Tuning a nanobody against an Iodobacter MmcQ/YjbR protein

The target is an MmcQ/YjbR family DNA-binding protein from Iodobacter, or possibly one domain of it. The site is a patch of strands and loops where aromatic side chains mix with lysines and arginines.

Target sequence: MDIEATKNYCRSLAGASEKVFAAPANIHVFYVGDKQFAWFKTSQPEQGRLSIRSAAERFLELTDQEGIKPARYMQRFHWISISDLTSKESGFIRMLIDESYQKAFSNLTKKTQKNIKPVNS

The binder is a 120-residue nanobody, starting from: EVQLVESGGGLVQPGGSLRLSCTTSTSILSTYIMGWYRQAPGKQRELVASIGLDGMKYYADSMKGRFTISRDNARNTVFLEMNNLTTEDTAVYYCNAEPIGGPSDDGDYWGQGTQVTVSS

A model of the two together, with the target as the first chain:
């Protein structure tokens, strides 16, 4: 999937916001509420590398795949990194982002969830 | 430049409690993983606890249930509450900040450490 298309997909998710952090972090971060769901590396090497949340039960399965590895310093929290987005099917990348977004969303307070995705009773 | 300043170490009797603090010179808790490590004389530095960007907590198995990591983002401070201390907890305790999204050009940041001594 193209890196700019991937960022646009992240922007399209309900309640999404973003921030760029300069050196030393050098990341472009996407949030839902106050929870992070995607990071793009902004510097070399591996500029454009995507890091996202994964479910604990999927972590080993995903990190066994070619081009997917534990996110640096975040393996204990089950984050994964994808260094070559263009080598992966766009449907697969969107599914992984959706899972990361939903995990981040589920960690928000119920009040914040309702503000982002109001549900009629 | 990120600076980390630890405080709260000291001498305590077995069974006692201490609260360590680590204050950062800048607002970094949104982009760094904060942790506490310790090093006893003649031993390798070991992870005690870490706290992720969303407040997710990790504890080494031997510390689970006795130690609690927490943070106050508004004050740029990370805490380690240590309970039921034993002489085996005697060590220098270091605050650590790890940048997310590695590799990092600057690497990790470390405080100078604070001594914790548990003796009867």
């Amino acid at each position: 999937m193209d890196i700019e298309a991937t960022k646009n997909y992240c922007r399209s998710l309900a309640g999404a916001s973003e921030k760029v952090f300069a050196a030393p972090a050098n990341i472009h971060v996407f949030y839902v509420g106050d929870k992070q769901f995607a990071w793009f590396k902004t510097s070399q090497p591996e500029q454009g590398r995507l890091s996202i949340r994964s479910a604990a039960e999927r972590f080993l399965e995903l990190t066994d795949q070619e081009g997917i590895k534990p996110a640096r310093y975040m393996q204990r929290f089950h984050w994964i990194s994808i260094s070559d987005l263009t080598s992966k099917e766009s449907g697969f990348i969107r599914m992984l982002i959706d899972e990361s977004y939903q995990k981040a969303f589920s960690n928000l307070t119920k009040k914040t969830q309702k503000n982002i995705k109001p549900v009629n009773s | 430049e990120v600076q980390l300043v630890e405080s709260g170490g000291g001498l305590v009797q077995p069974g006692g409690s201490l609260r360590l603090s680590c204050t950062t010179s800048t607002s970094i808790l949104s982009t760094y993983i904060m942790g506490w490590y310790r090093q006893a004389p003649g031993k390798q530095r070991e992870l005690v606890a870490s706290i992720g960007l969303d407040g997710m907590k990790y504890y080494a198995d031997s510390m689970k249930g006795r130690f609690t990591i927490s943070r106050d983002n508004a004050r740029n401070t990370v805490f380690l509450e240590m309970n039921n201390l034993t002489t085996e907890d005697t060590a220098v305790y270091y605050c650590n900040a790890e940048p997310i999204g590695g590799p990092s050009d600057d690497g990790d940041y470390w405080g100078q450490g604070t001594q914790v001594t548990v003796s009867s």

Residues are numbered sequentially along each chain, without an antibody numbering scheme. All structures and binding outcomes here come from computational prediction, not experiment.

At the outset, the binder's CDR1 loop meets the target's Phe21, Ala25 and Met74, CDR2 runs from Lys35 to Phe77, and CDR3 reaches Trp39, Arg49 and Tyr73. Each mutant is compared with the parent sequence, meaning the best design so far.

The first mutant, G52L with M56V in CDR2, is predicted to be neutral. Leu52 reaches the target's Met74 and Phe77, where glycine made almost no contact, and Val56 touches Phe77 as methionine did. The extra hydrophobic contact brings no net gain, and the parent sequence stays.

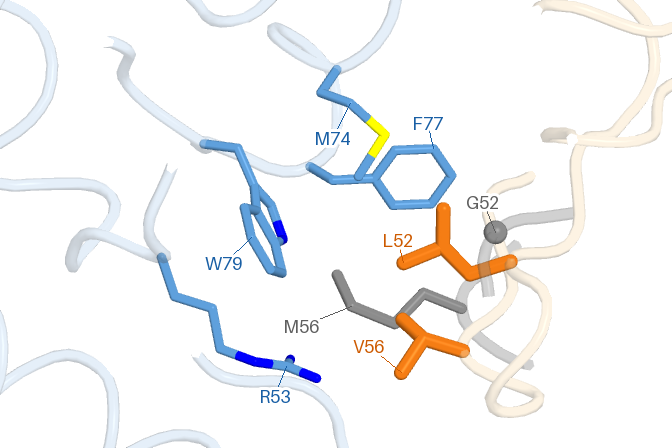
G52L and M56V near the target's Met74 and Phe77, with old side chains gray, new ones orange and target residues blue. Each close-up shows one of several predicted models, with close polar atoms joined by dashes; the discussion ignores those that don't recur across predictions.

Combining I33V in CDR1 with P103T in CDR3 is predicted to improve binding. The smaller Val33 trades the target's Tyr73 for Phe77 while keeping Met74. Proline at 103 only rested against the target's Arg72, whereas threonine makes a backbone hydrogen bond to it and reaches Lys41, Pro45 and Glu46. Either change could outweigh the hydrogen bond lost between the binder's Asp108 and Tyr73. Both enter the parent sequence.

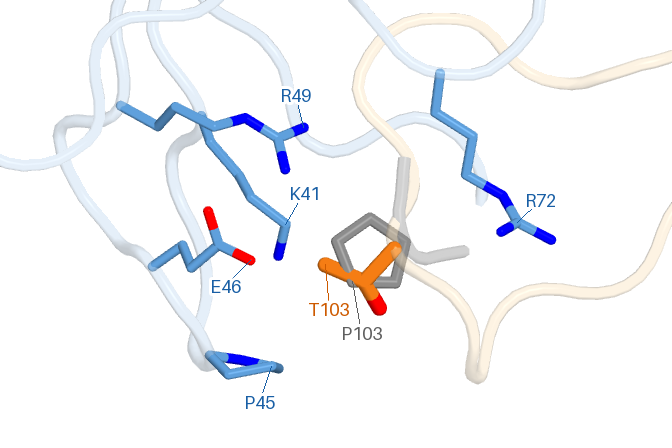
P103T with the target's Lys41, Pro45, Glu46 and Arg72.

G52D, M56W and D108N together rank better. Asp52 forms a salt bridge with the target's Arg53, replacing the one from the binder's Asp54. Trp56 keeps methionine's contact with Phe77 and extends to the target's Arg53, Lys103 and Asn107, plausibly because a broad ring suits their long side chains. Position 108 only grazes Tyr73 before and after. All three are carried forward.

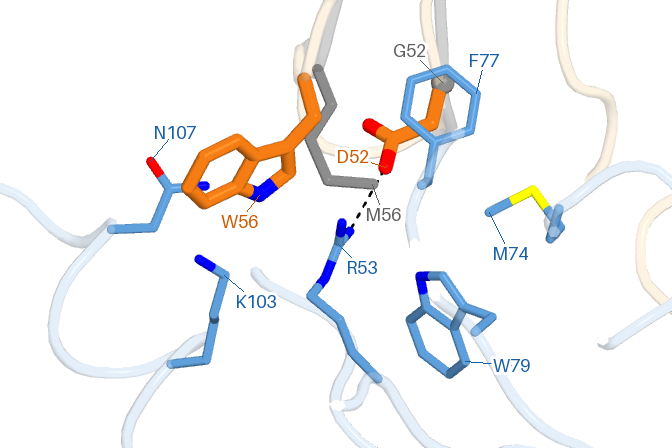
M56W and G52D among the target's Arg53, Phe77, Lys103 and Asn107.

The conservative pair D54E and Y58F, both in CDR2, ranks worse. Glu54 still hydrogen bonds to the backbone of the target's Gln36 but loses aspartate's backbone hydrogen bond to Lys35. Phe58 keeps tyrosine's contacts with Arg76 and Phe77, while the binder's Trp56 slips off Asn107. The longer acid may fit poorly, though the missing hydroxyl could also matter.

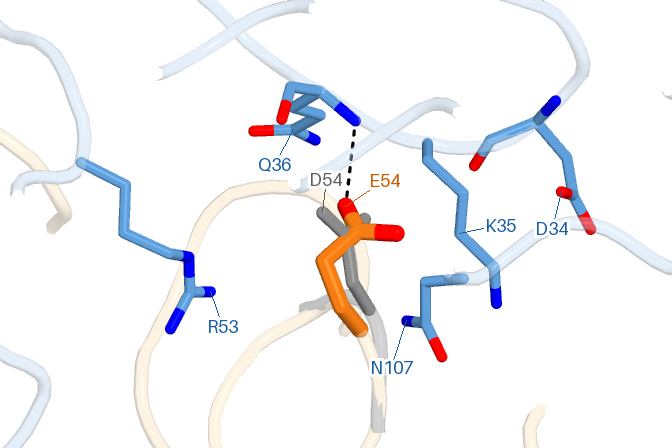
D54E beside the target's Lys35 and Gln36.

With E98Q and T103Q in CDR3, the ranking hardly moves. Gln98 stays against the target's Tyr73 but gives up the salt bridge to Arg76. Gln103 keeps the backbone bond to Arg72 and exchanges contact with Pro45 for a hydrogen bond to Ser43. Loss and gain may cancel, or neither may matter much. The parent sequence is unchanged.

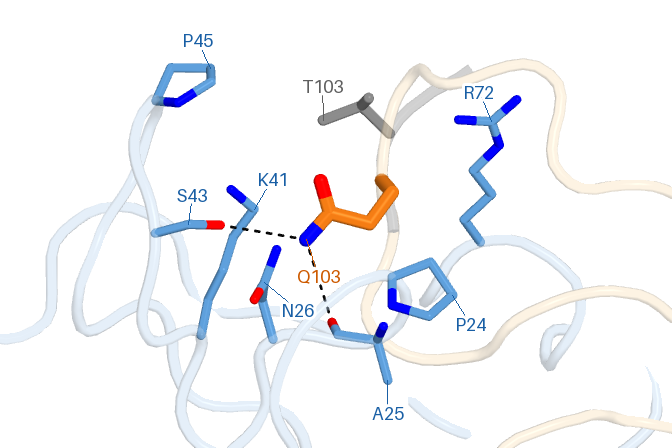
T103Q near the target's Ser43, Pro45 and Arg72.

V33I, I100F and T103P are jointly predicted to impair binding. Two of these undo earlier mutations: Ile33 leaves the target's Phe77 for Tyr73, and Pro103 loses the bond to Arg72. In CDR3, Phe100 adds the target's Trp79 to isoleucine's contacts with Ile27, Trp39 and Met74. The reversions could explain the decline, so phenylalanine cannot be judged separately.

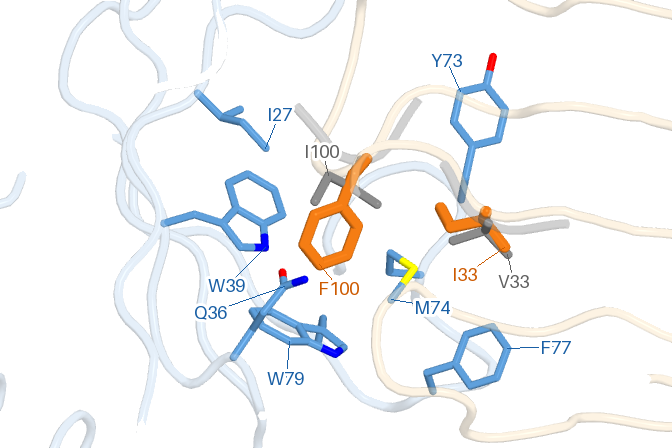
I100F and V33I with the target's Trp39, Met74, Phe77 and Trp79.

A mutant carrying D54R, Y58Q and G101N ranks far worse. It yields no reliable model of the complex, so its contacts cannot be read. In the parent sequence, these positions meet the target's Lys35 and Gln36, Arg76 and Phe77, and Arg49, respectively. An arginine beside Lys35 could be repelled, and asparagine may not fit in glycine's place, but both ideas are conjecture.

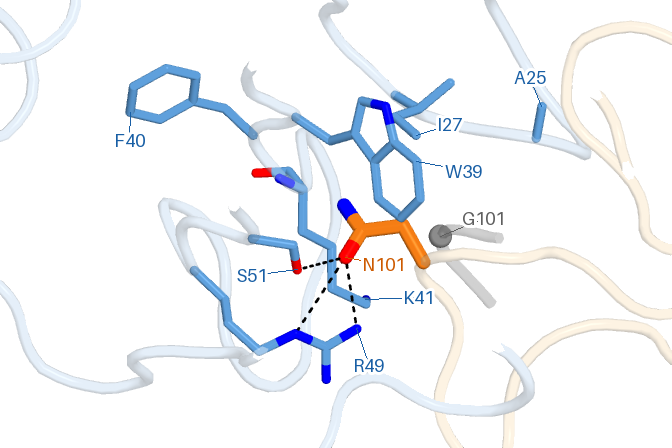
G101N and the target's surrounding Trp39, Lys41 and Arg49.

The set S50D, I51L and I100L is predicted to be deleterious. Asp50, in CDR2, keeps serine's contact with the target's Phe77 and adds a salt bridge to Arg76. Position 51 remains marginal to the interface, and Leu100 touches the same residues as isoleucine. The binder's Ser30 loses its backbone bond to Gln36, but the contacts offer no clear cause. An added salt bridge does not guarantee a better design.

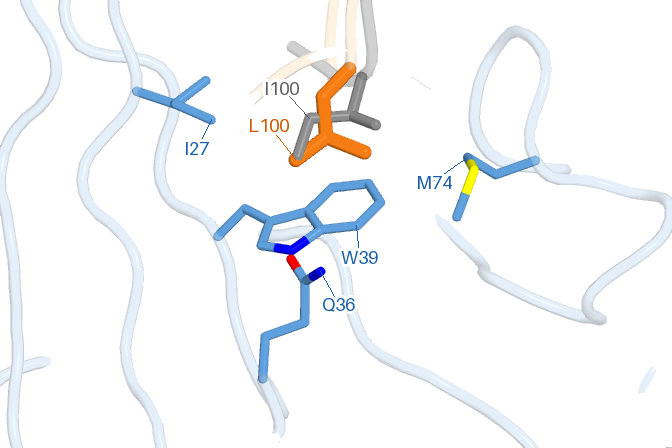
I100L against the target's Ile27, Trp39 and Met74.

Pairing D52G with S104Y is predicted to impair binding greatly. Gly52 cannot bridge to the target's Arg53, and the binder's Trp56 shifts from Lys103 and Asn107 toward Met74 and Trp79. In CDR3, Tyr104 gains a backbone bond to Arg72, which serine hardly reached. One reading is that Asp52 both pairs a charge and helps position the tryptophan.

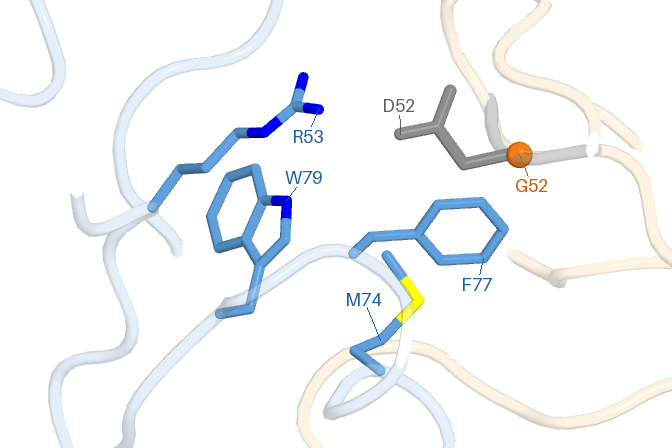
D52G near the target's Arg53 and Phe77.

W56M plus Y58V ranks worse. Met56 retains only the target's Phe77, giving up Arg53, Lys103 and Asn107, while Val58 keeps tyrosine's partners. The salt bridge to Arg53 passes from the binder's Asp52 back to Asp54. This again suggests that positions 52 and 56 work together.

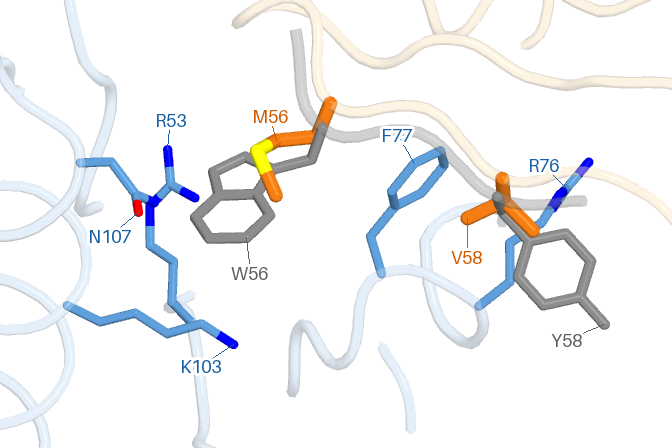
W56M and Y58V with the target's Arg53, Phe77, Lys103 and Asn107.

When W56M comes with Y58H and I100F, the mutant ranks far worse. Met56 sheds the same contacts, and Asp52 again loses its bridge. His58 still touches the target's Arg76 and Phe77, while Phe100 gains Trp79 but leaves Ile27. The larger drop may reflect a ring too bulky for position 100, though the mutations are not separated.

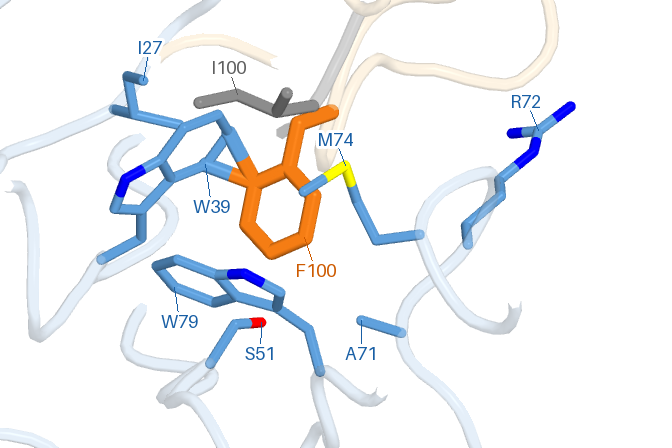
I100F among the target's Ile27, Trp39, Met74 and Trp79.

L53P and K57T, both in CDR2, are predicted to improve binding greatly. Pro53 largely gives up leucine's contacts with the target's Gln36 and Trp39, and position 57 scarcely meets the target in either form. The gains lie elsewhere: the binder's Ser30 reaches Phe21, Thr31 reaches Ile27, and Gly102 makes a backbone bond to Arg49. Proline may stiffen the loop or let its neighbours settle closer, and removing a lysine may help against a basic surface. Both join the parent sequence.

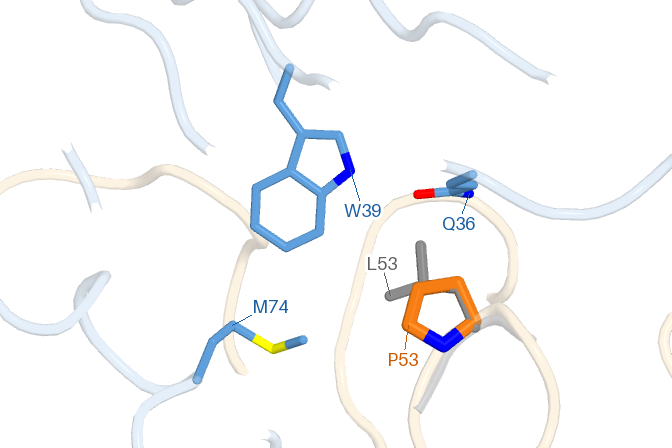
L53P beside the target's Gln36 and Trp39.

The trio Y58H, D105S and N108V is predicted to be beneficial. His58 keeps the target's Arg76 and Phe77, and in CDR3 Ser105 touches Pro45 as aspartate did. Val108 now rests against Tyr73, a hydrophobic contact that asparagine hardly made and a plausible source of the gain, although the binder's Thr103 loses its bond to Arg72. Histidine at 58 is evidently tolerable in this setting. This becomes the parent sequence.

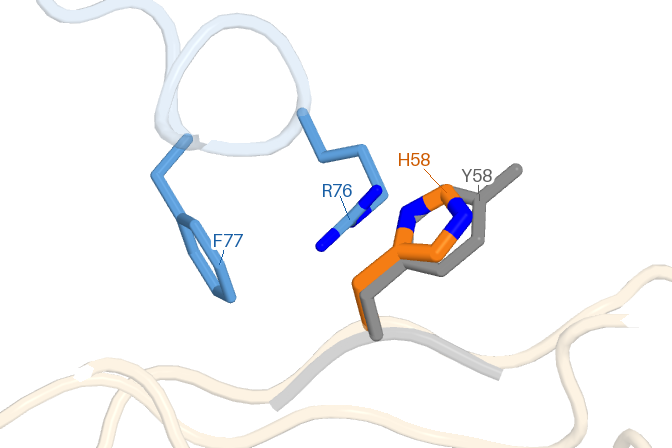
Y58H next to the target's Arg76 and Phe77.

Introducing V33I, I51L and D54E makes the design rank far worse. Ile33 loses the target's Phe77, Glu54 loses the backbone bond to Lys35, and Leu51 stays peripheral. The binder's Ser30 also leaves Phe21, and Ile100 leaves Met74. The losses at 33 and 54 echo earlier mutants, suggesting that one extra carbon can disturb the fit there.

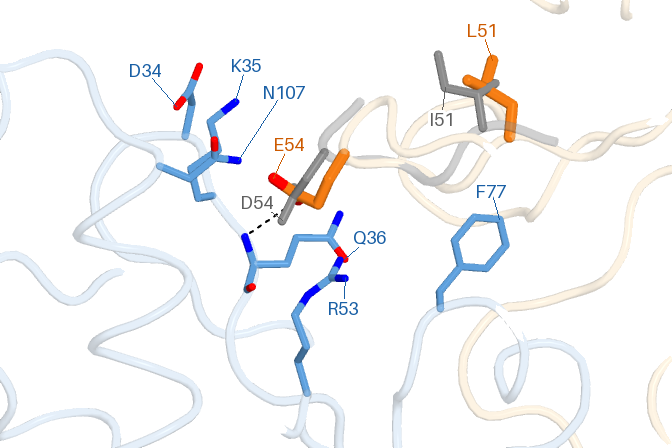
D54E and I51L with the target's Lys35, Gln36 and Phe77.

For D52G with E98P, the prediction is strongly deleterious. The salt bridges from these positions to the target's Arg53 and Arg76 both vanish, though Pro98 still touches Tyr73. The binder's Ser50 also loses a hydrogen bond to Arg76, and Val33 parts from Phe77. Since the mutant with Gln98 was neutral, losing Asp52 or constraining CDR3 with proline seems a likelier cause than losing the charge at 98.

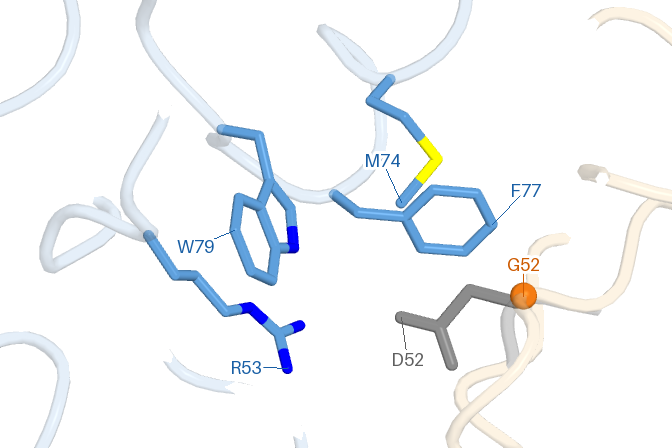
D52G with the target's Arg53, Met74 and Phe77.

T31S, S50T and G101L together rank far worse. In CDR1, Ser31 lacks threonine's methyl group and loses the target's Ala25 and Ile27, while Thr50 drops the hydrogen bond to Arg76. Leu101 touches Ile27, Trp39 and Lys41 but forfeits glycine's backbone bond to Arg49, and the binder's Asp106 loses a salt bridge to Lys41. A side chain at 101 may push CDR3 out of place.

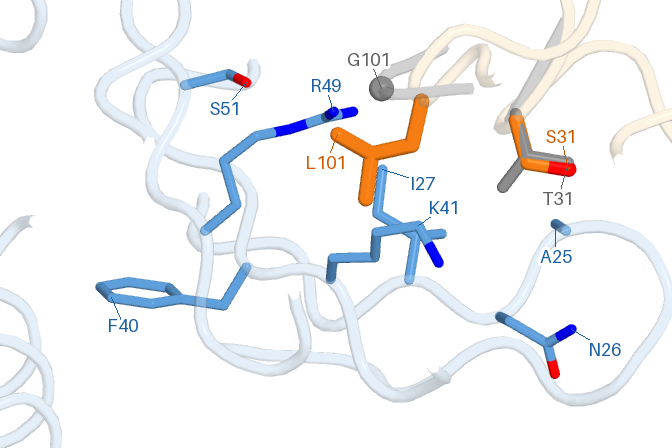
G101L and T31S near the target's Ala25, Ile27, Lys41 and Arg49.

The best design overall is the parent sequence established by Y58H, D105S and N108V. It ranks far better than the start and has a confidently predicted interface. Relative to the start, it carries I33V, G52D, L53P, M56W, K57T, Y58H, P103T, D105S and D108V.

Final sequence: EVQLVESGGGLVQPGGSLRLSCTTSTSILSTYVMGWYRQAPGKQRELVASIDPDGWTHYADSMKGRFTISRDNARNTVFLEMNNLTTEDTAVYYCNAEPIGGTSSDGVYWGQGTQVTVSS

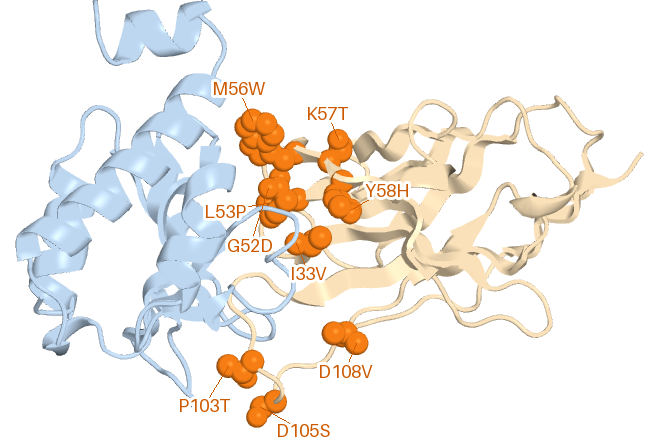
The final complex, with the target pale blue, the binder pale orange and side chains that differ from the start as orange spheres.

What does this target want from a binder? Because mutations came in groups, the evidence for any single position is indirect. In CDR2, the predictions favor aspartate at 52 to pair with the target's Arg53, tryptophan at 56 to span Phe77, Lys103 and Asn107, and a short aspartate at 54 beside Lys35 and Gln36. They also favor Pro53 with Thr57, although neither makes much direct contact. Ser50 and a histidine or tyrosine at 58 cover the target's Arg76.

In CDR1, they favor compact branched side chains: Thr31 against the target's Phe21, Ala25 and Ile27, and Val33 against Met74 and Phe77. In CDR3, they favor isoleucine at 100 against Trp39 and Met74, glycine at 101 beside Arg49, a polar residue in place of proline at 103, and valine at 108 against Tyr73.

The changes to avoid, on these predictions, are removing Asp52 or Trp56, lengthening the side chains at 33 or 54, and adding bulk at 100 or 101. New contacts are no guarantee of progress, since several mutants gain them and still rank worse.